Q: What surface does this minibinder cover on its target, selenoprotein B of the bacterial glycine/betaine/sarcosine/D-proline reductase family?

Target sequence: MDFTAIEKEFIRQKVLPDFDWTRFDQPTHPVPLKKPVQQCRVALVTTSGAYLREKQQPFTTKSPTGDDSFRIIPNETPIEAIALAHPGYNTRRALQDLDCVFPLSLLNRLQRHEEIGATAPRHFSFMGFIPQTERLLADIAPQVGVELQRDQVDLALLVPS

Starting binder: MSGDTIALRILFPNRYTYDGDEVIRLRARRRDDDDDAEVVSAMISPREGIVTYFRRDDSLERMTVEDFFRLYVPDPDGRSPSFLLPVDR

Predicted starting complex, target first:
Amino acid sequence: MDFTAIEKEFIRQKVLPDFDWTRFDQPTHPVPLKKPVQQCRVALVTTSGAYLREKQQPFTTKSPTGDDSFRIIPNETPIEAIALAHPGYNTRRALQDLDCVFPLSLLNRLQRHEEIGATAPRHFSFMGFIPQTERLLADIAPQVGVELQRDQVDLALLVPS
Amino acid sequence: MSGDTIALRILFPNRYTYDGDEVIRLRARRRDDDDDAEVVSAMISPREGIVTYFRRDDSLERMTVEDFFRLYVPDPDGRSPSFLLPVDR
Repeated sequence: MDFTAIEKEFIRQKVLPDFDWTRFDQPTHPVPLKKPVQQCRVALVTTSGAYLREKQQPFTTKSPTGDDSFRIIPNETPIEAIALAHPGYNTRRALQDLDCVFPLSLLNRLQRHEEIGATAPRHFSFMGFIPQTERLLADIAPQVGVELQRDQVDLALLVPS
Repeated sequence: MSGDTIALRILFPNRYTYDGDEVIRLRARRRDDDDDAEVVSAMISPREGIVTYFRRDDSLERMTVEDFFRLYVPDPDGRSPSFLLPVDR
């Protein structure tokens, strides 16, 4: 049995069953990896709804227009300082195993074992329910791209929730 | 990676793939432990057919997908896709 095929079908059925792919059916050209991952600076970009519990406002989870904003999470943030605001999964359960949705600890473990070159100084968190995509495409995602370049990030680890 | 690529990957992570850019994270329980089965969080590269994970003592293990599933039973609720995407510089 091909576990990869089973996992891909689960994601298609549970995350985006009715999306009109023709609107976003413009393929991106591959960007080859210019150096080994063991020499790359890696940042998280997640749709976990992660935010700093005491320093940031939670994402809006109950609006029909969603929330297209993002939060910046410093790499040195203690796990206890991270909260989750997301309408699509059990956030209390995910806080007991944060690596499932916001794998900051995993990324730093990979760096300690030299599986990546460095962790980035900042990571980026979206809530992920963004039905009106115009601002995301025109402004917000380009802004994240600029911040990743500013931090000299080589690779983004995209973690959807 | 342009801003459009970031937005598309945030919204539709399984729509676009690059060579070596998919990492499937999977929770699995070690077989044949009667009382205290070790649970690991495995990182699977489907392209390479290789699984990487940490043991309880923080040691790193690496093996083929086939060898991994001889030793571990996957938790179907513990799967999370992720993607490594180059950033344009």

A: It covers a largely hydrophobic surface. The binder's last strand pairs with the target's strand around Ala156 and Leu158, its first helix lies against target Val45, Thr47 and Leu136, and its middle strands meet the target helix bearing Leu106 and Arg109. All structures and outcomes here are computed, with each mutation's effect inferred from a predicted interface rather than measured.

Q: Suppose R27G/R62N/F69S/L84F were introduced into the binder. What would happen?

A: Predicted binding would weaken sharply, leaving no reliable pose. Binder Arg27 and Arg62 originally form salt bridges with target Asp97 and Glu115, while Phe69 and Leu84 rest on target Phe3 and Leu157. Removing both charges and resizing both hydrophobic groups may simply disturb too much. The starting design remains the current lead.

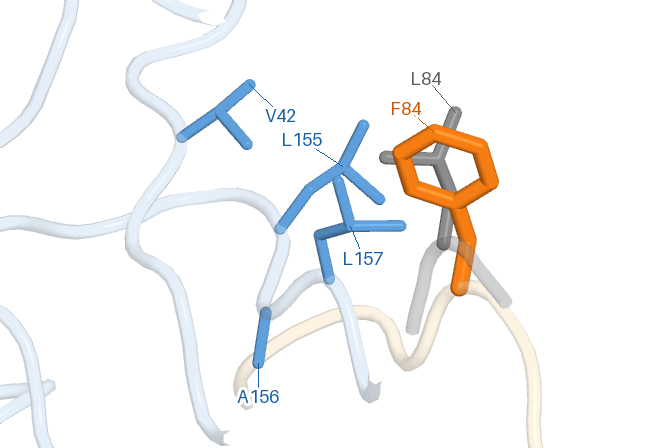
L84F near target Val42 and Leu157, with the old side chain gray, the new one orange and target residues blue. Each close-up shows one of several predicted models, with close polar atoms joined by dashes; the text goes by what most predictions agree on, which may be fewer bonds.

Q: Would you expect L84Y/V87W to loosen the binder's hold?

A: Yes, greatly, and no dependable pose is predicted. In the current lead, both positions lie along the paired strand, with binder Val87 nestled among target Leu148, Val153 and Leu155 and hydrogen bonding to Asp154's backbone. Large aromatic rings may not fit there.

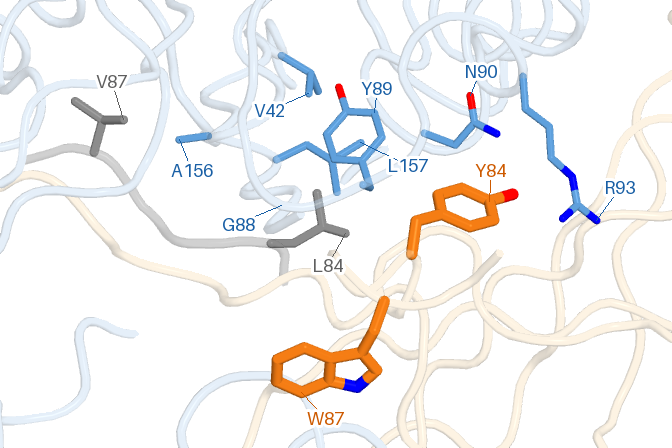
L84Y/V87W overlaid on the earlier pose, with target Val42, Tyr89 and Leu157.

Q: Is A7R/F12L a gain or a loss for binding?

A: A predicted loss, with a shifted pose. Ala7, in the binder's first helix, grazes target Leu136 and Ala141, whereas arginine finds no steady partner, perhaps because a charge suits that hydrophobic patch poorly. Binder loop position 12 has no lasting contact either way.

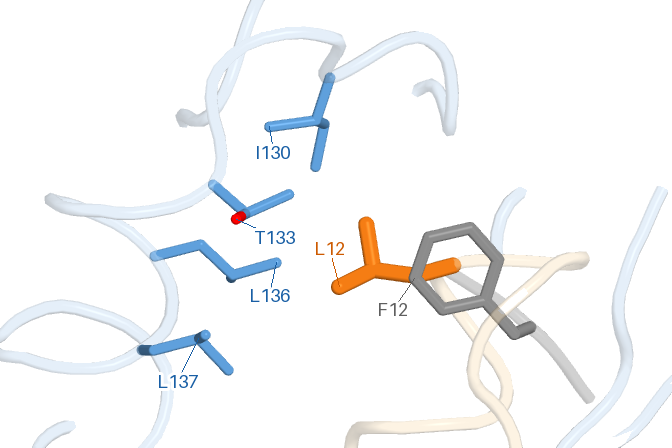
F12L near target Ile130 and Leu136, with the old binder overlaid on the new pose.

Q: Suppose the binder carried S80R/P81R. What then?

A: Binding would likely improve, and this mutant becomes the current lead. The arginines, at the start of the last strand, only brush target Cys100 and Pro160, much like their predecessors, so their contacts don't explain it. The benefit may be indirect: binder Ile6 now packs against target Val45 and Ala156, and binder Leu8 against Leu136.

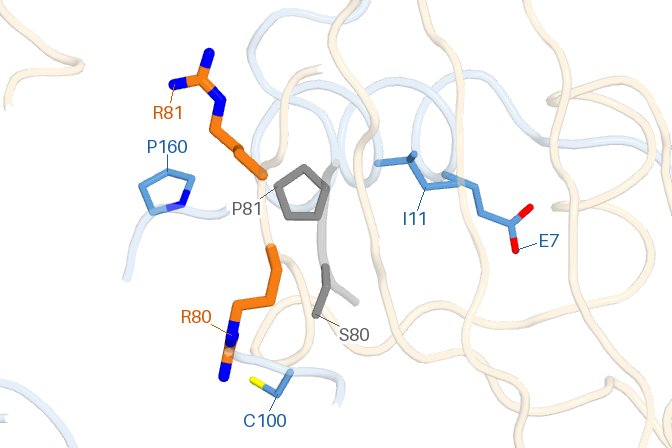
S80R/P81R with target Glu7, Ile11, Cys100 and Pro160.

Q: Would you expect D21R/L85V to loosen the hold?

A: No, it is predicted to tighten, making this the current lead. Binder Val85 keeps leucine's backbone bond to target Ala156 and its packing on Leu158, and valine generally favors strands. Binder Arg21, in a loop, has no steady contact. Elsewhere, binder Tyr18 reaches target Leu158 and binder Arg89 bonds to Gln152's backbone, though packing on target Phe19 and Pro160 is reduced. Neither mutation can be credited alone.

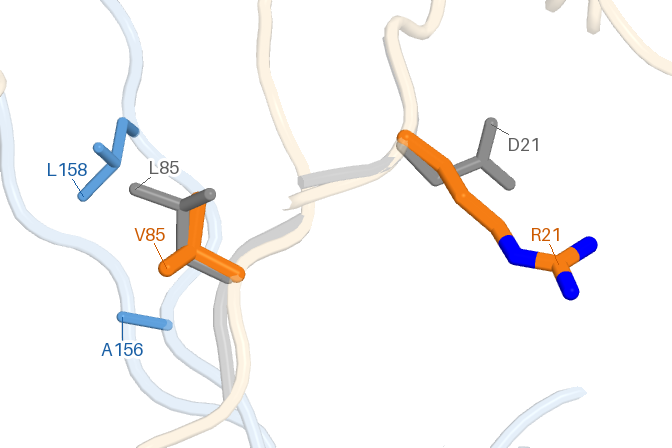
D21R/L85V with target Ala156 and Leu158.

Q: Does G3T/F83Y count as a gain or a loss?

A: Seemingly a loss in modelled binding. Binder Thr3 settles against target Gly145, and Tyr83 keeps its backbone bond to target Leu158 while adding contact with Pro160. However, the first helix loses packing on target Ala141, Val144 and Leu148, possibly because a side chain replacing Gly3 nudges it away.

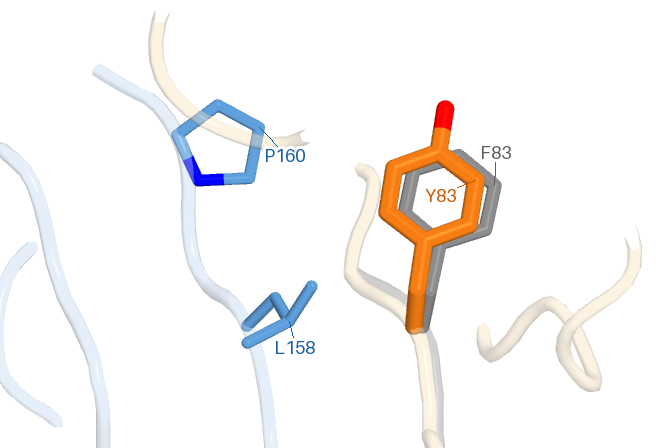
F83Y with target Leu158 and Pro160.

Q: Suppose G49Y/R89H were made. How would binding respond?

A: It would probably weaken greatly. The binder's terminal Arg89 forms a salt bridge with target Asp154 and a hydrogen bond to Gln152, and the shorter, mostly neutral histidine keeps neither. Tyr49, in a middle strand, reaches target Ile11, but the pose shifts and binder Ile6 leaves target Val45 and Leu148.

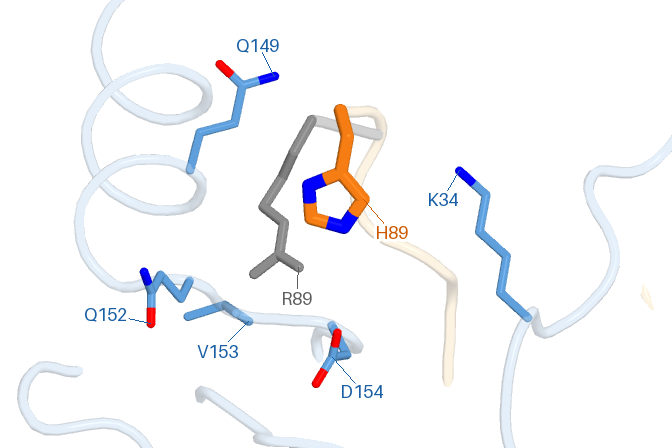
R89H with target Lys34, Gln152 and Asp154.

Q: Should R25Y/F54Q be expected to loosen the hold?

A: Yes, severely, with no convincing pose predicted. In the current lead, binder Arg25 donates hydrogen bonds to the backbone of target Asp99 and Cys100, and binder Phe54 lies across target Leu106, Arg109, Leu110 and His113. Tyrosine probably cannot reproduce those bonds, nor glutamine that broad nonpolar cover.

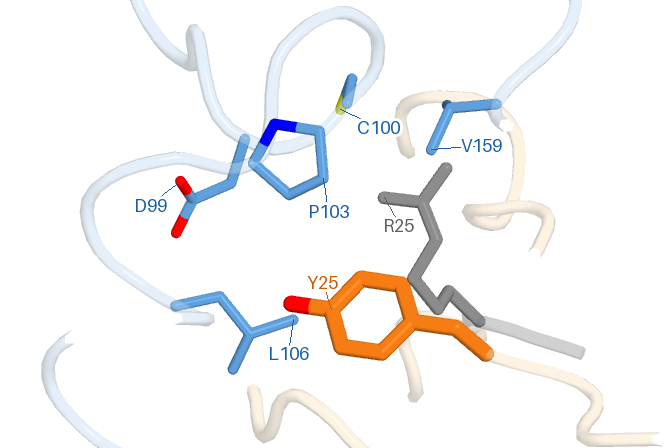
R25Y overlaid on the earlier pose, with target Asp99 and Cys100.

Q: In your view, is L11I/L84E a gain or a loss?

A: A large predicted loss, without a settled pose. Binder Leu11 normally fits against target Phe126, Gly128, Ile130 and Leu136, and binder Leu84 against Leu155 and Leu157. Burying glutamate among leucines would be costly, although isoleucine's different branching may also matter.

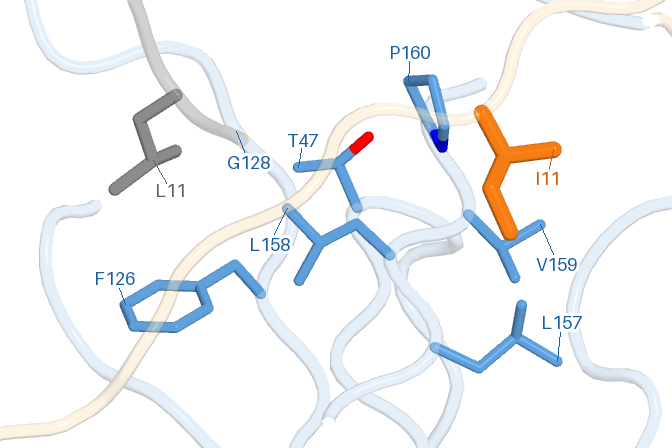
L11I overlaid on the earlier pose, with target Thr47, Phe126 and Gly128.

Q: Suppose E66Q/V85T were introduced. What would follow?

A: Predicted binding would fall steeply, and no clear pose emerges. Glu66, in the binder's second helix, only skims target Trp21. Threonine resembles binder Val85 in shape but would bring a hydroxyl toward target Leu158. That may hurt, yet the contacts hardly explain so large an effect.

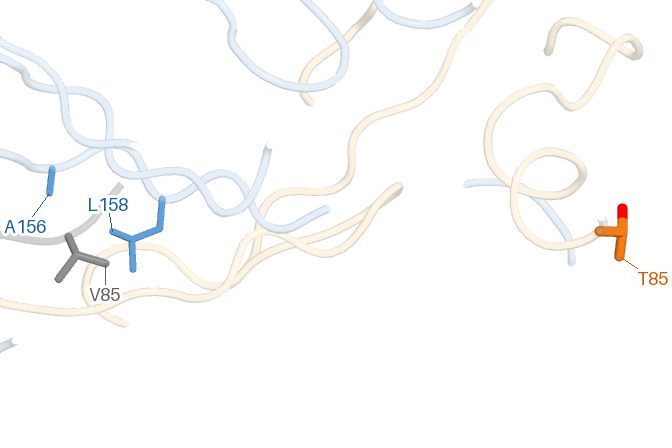
V85T overlaid on the earlier pose, with target Ala156 and Leu158.

Q: Would you expect L11Y/T17V to loosen the grip?

A: Yes, the predicted grip is far looser. Binder Tyr11 retains only target Leu136 from leucine's pocket, suggesting the ring fits poorly. The pose shifts, taking binder Ile6 off target Val45 and Ala156. Binder loop position 17 has no steady contact before or after.

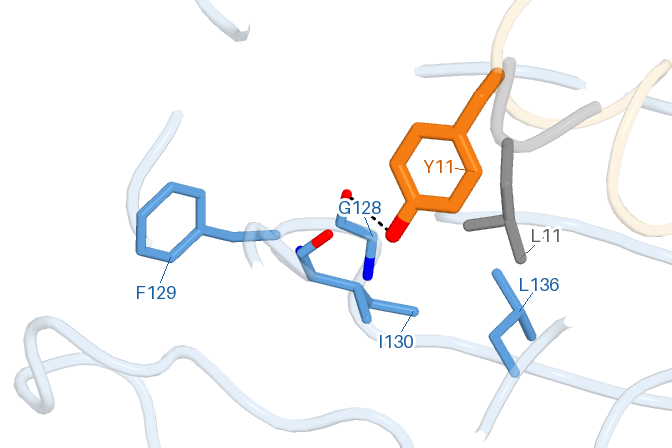
L11Y near target Ile130 and Leu136, with the old binder overlaid on the new pose.

Q: Is the G3S/E66D mutant a gain or a loss?

A: A loss, by the prediction. Binder Asp66 gains a salt bridge with target Lys8, and Ser3 packs against target Gly145, but the first helix gives up contacts with target Leu136, Val144 and Leu148. This echoes the G3T mutant, suggesting glycine lets the helix sit closer.

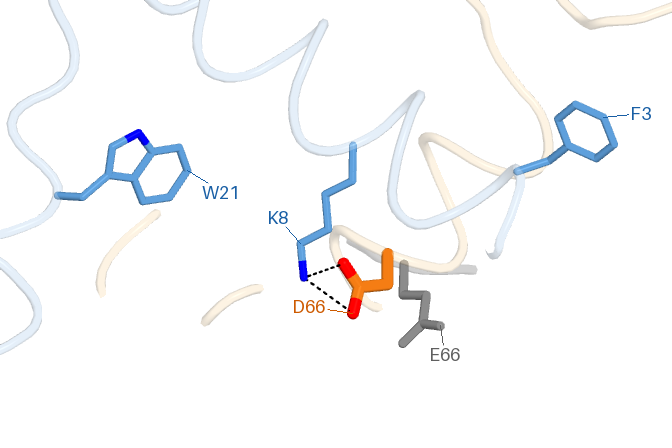
E66D with target Phe3, Lys8 and Trp21.

Q: Suppose the binder took on Y16D/L84Y/P86N/R89K. What would happen?

A: It would likely bind far more weakly, with no trustworthy pose. Binder Tyr16 has no steady contact to lose, but Leu84 and Pro86 both pack against target Leu155, and Arg89 pairs with target Asp154. Altering all three may unsettle the strand pairing, even though lysine keeps the charge.

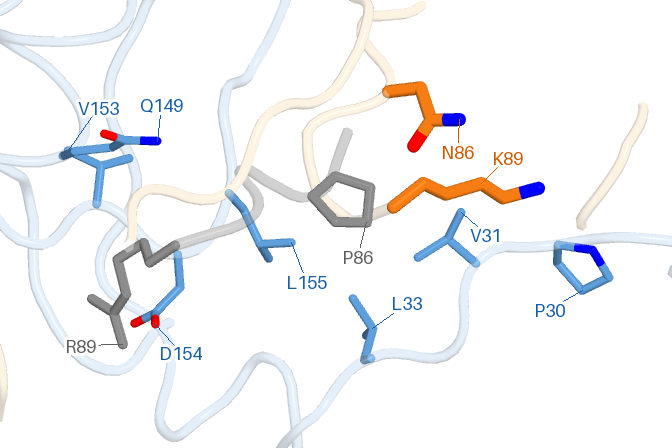
P86N/R89K overlaid on the earlier pose, with target Asp154 and Leu155.

Q: Would you expect I10A/R62K to loosen the hold?

A: Yes, the modelled hold loosens. Binder Ile10 fills a pocket lined by target Val45, Thr46, Thr47 and Leu158 through Pro160. Alanine is probably too small for it, and ends up against target Leu136 and Leu137 as the pose shifts. Binder Lys62 preserves the salt bridge to target Glu115.

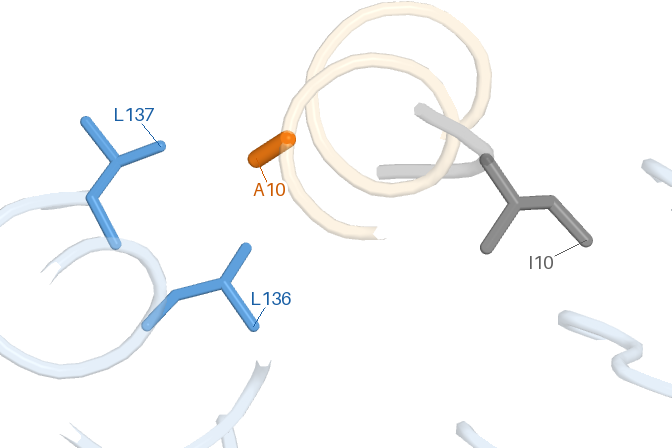
I10A near target Leu136 and Leu137, with the old binder overlaid on the new pose.

Q: Would you call G49M/P86W a gain or a loss?

A: A heavy predicted loss, with no well-defined pose. In the current lead, binder Gly49 just brushes target Phe19, and Pro86 sits against target Leu155. Both replacements add bulk, and tryptophan may crowd the paired strands.

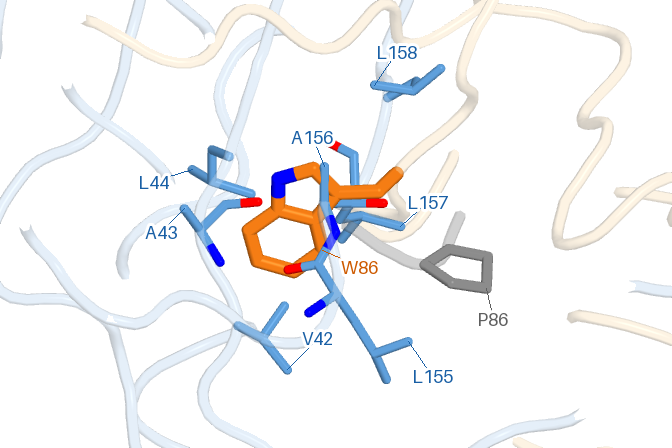
P86W overlaid on the earlier pose, with target Val42, Leu44 and Leu155.

Q: Suppose A7L/E66A/R79E/P86D were introduced. How would it fare?

A: Binding would probably be much weaker. In a shifted pose, binder Leu7 keeps target Phe126 but trades Ala141 and Val144 for Thr47, Ile130 and Leu136. Binder Glu79 swaps arginine's contacts with target Val15 for a salt bridge to Arg23, and Ala66 loses touch with target Trp21. Binder Asp86 only grazes target Leu155 and lies near Asp154, plausibly a poor setting for a negative charge.

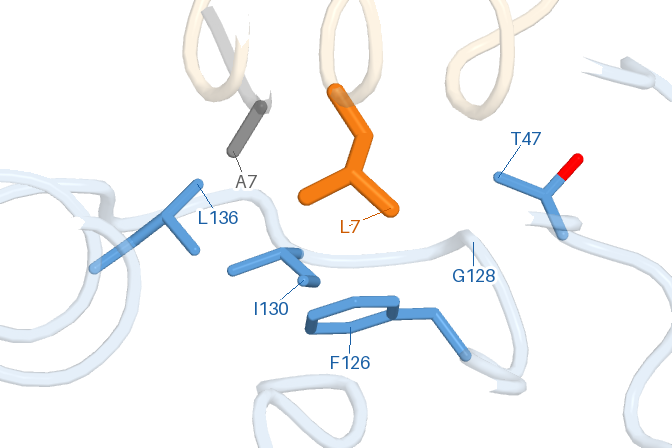
A7L near target Thr47, Phe126 and Leu136, with the old binder overlaid on the new pose.

Q: Would you expect T5Q/R9F/G49R/R62K to loosen the hold?

A: No, it is predicted to tighten, and this becomes the current lead. Binder Arg9 only skims target Leu158, but phenylalanine takes over the Val45 to Thr47 and Leu158 to Pro160 pocket that binder Ile10 occupied. The pose shifts, moving binder Ile6 onto target Ala141. Binder Gln5 brushes target Thr28, Arg49 has no steady contact, and Lys62 still pairs with target Glu115. The well-buried ring is a plausible cause, though it is never tested alone.

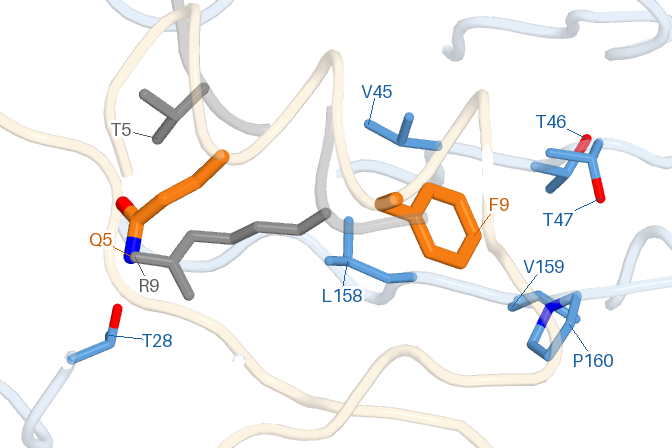
T5Q/R9F near target Thr28, Val45 and Leu158, with the old binder overlaid on the new pose.

Q: Which design is best overall?

A: That last mutant, which also carries S80R/P81R and D21R/L85V. Its predicted binding is far better than the start's, with a confidently modelled interface.

Final binder: MSGDQIALFILFPNRYTYDGREVIRLRARRRDDDDDAEVVSAMISPRERIVTYFRRDDSLEKMTVEDFFRLYVPDPDGRRRSFLVPVDR

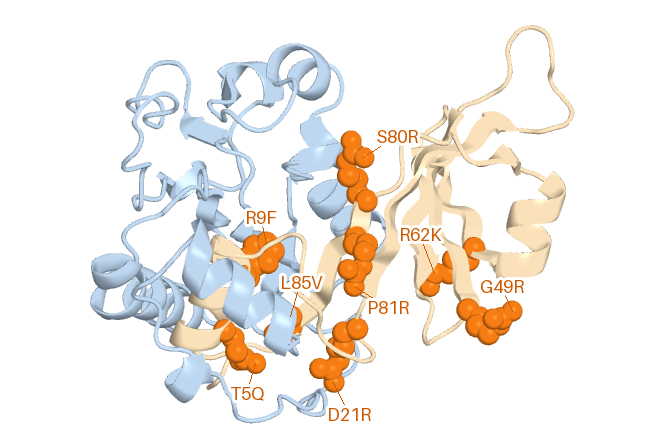
The final complex, with the target pale blue, the binder pale orange and side chains that differ from the start as orange spheres.

Q: What does this target want from a binder?

A: The predictions favor a strand whose backbone pairs with target Asp154, Ala156 and Leu158, carrying compact nonpolar side chains at binder positions 84 to 87 and ending in Arg89. They favor a hydrophobic face on the first helix, with Phe9 filling the pocket by target Val45, Ile10 and Leu11 covering target Leu136, and glycine kept at position 3.

The best design also retains Phe54 over target Leu106 and Leu110, Arg25 against the target backbone, and complementary charges: Arg27 for target Asp97, Asp58 for target Arg109 and Arg112, and lysine or arginine at 62 for target Glu115.

The predictions argue against bulky or polar replacements at binder positions 84 to 87, and against gaining a contact at the expense of the helix's packing. Because every mutant combines mutations, these preferences for individual positions remain inferences.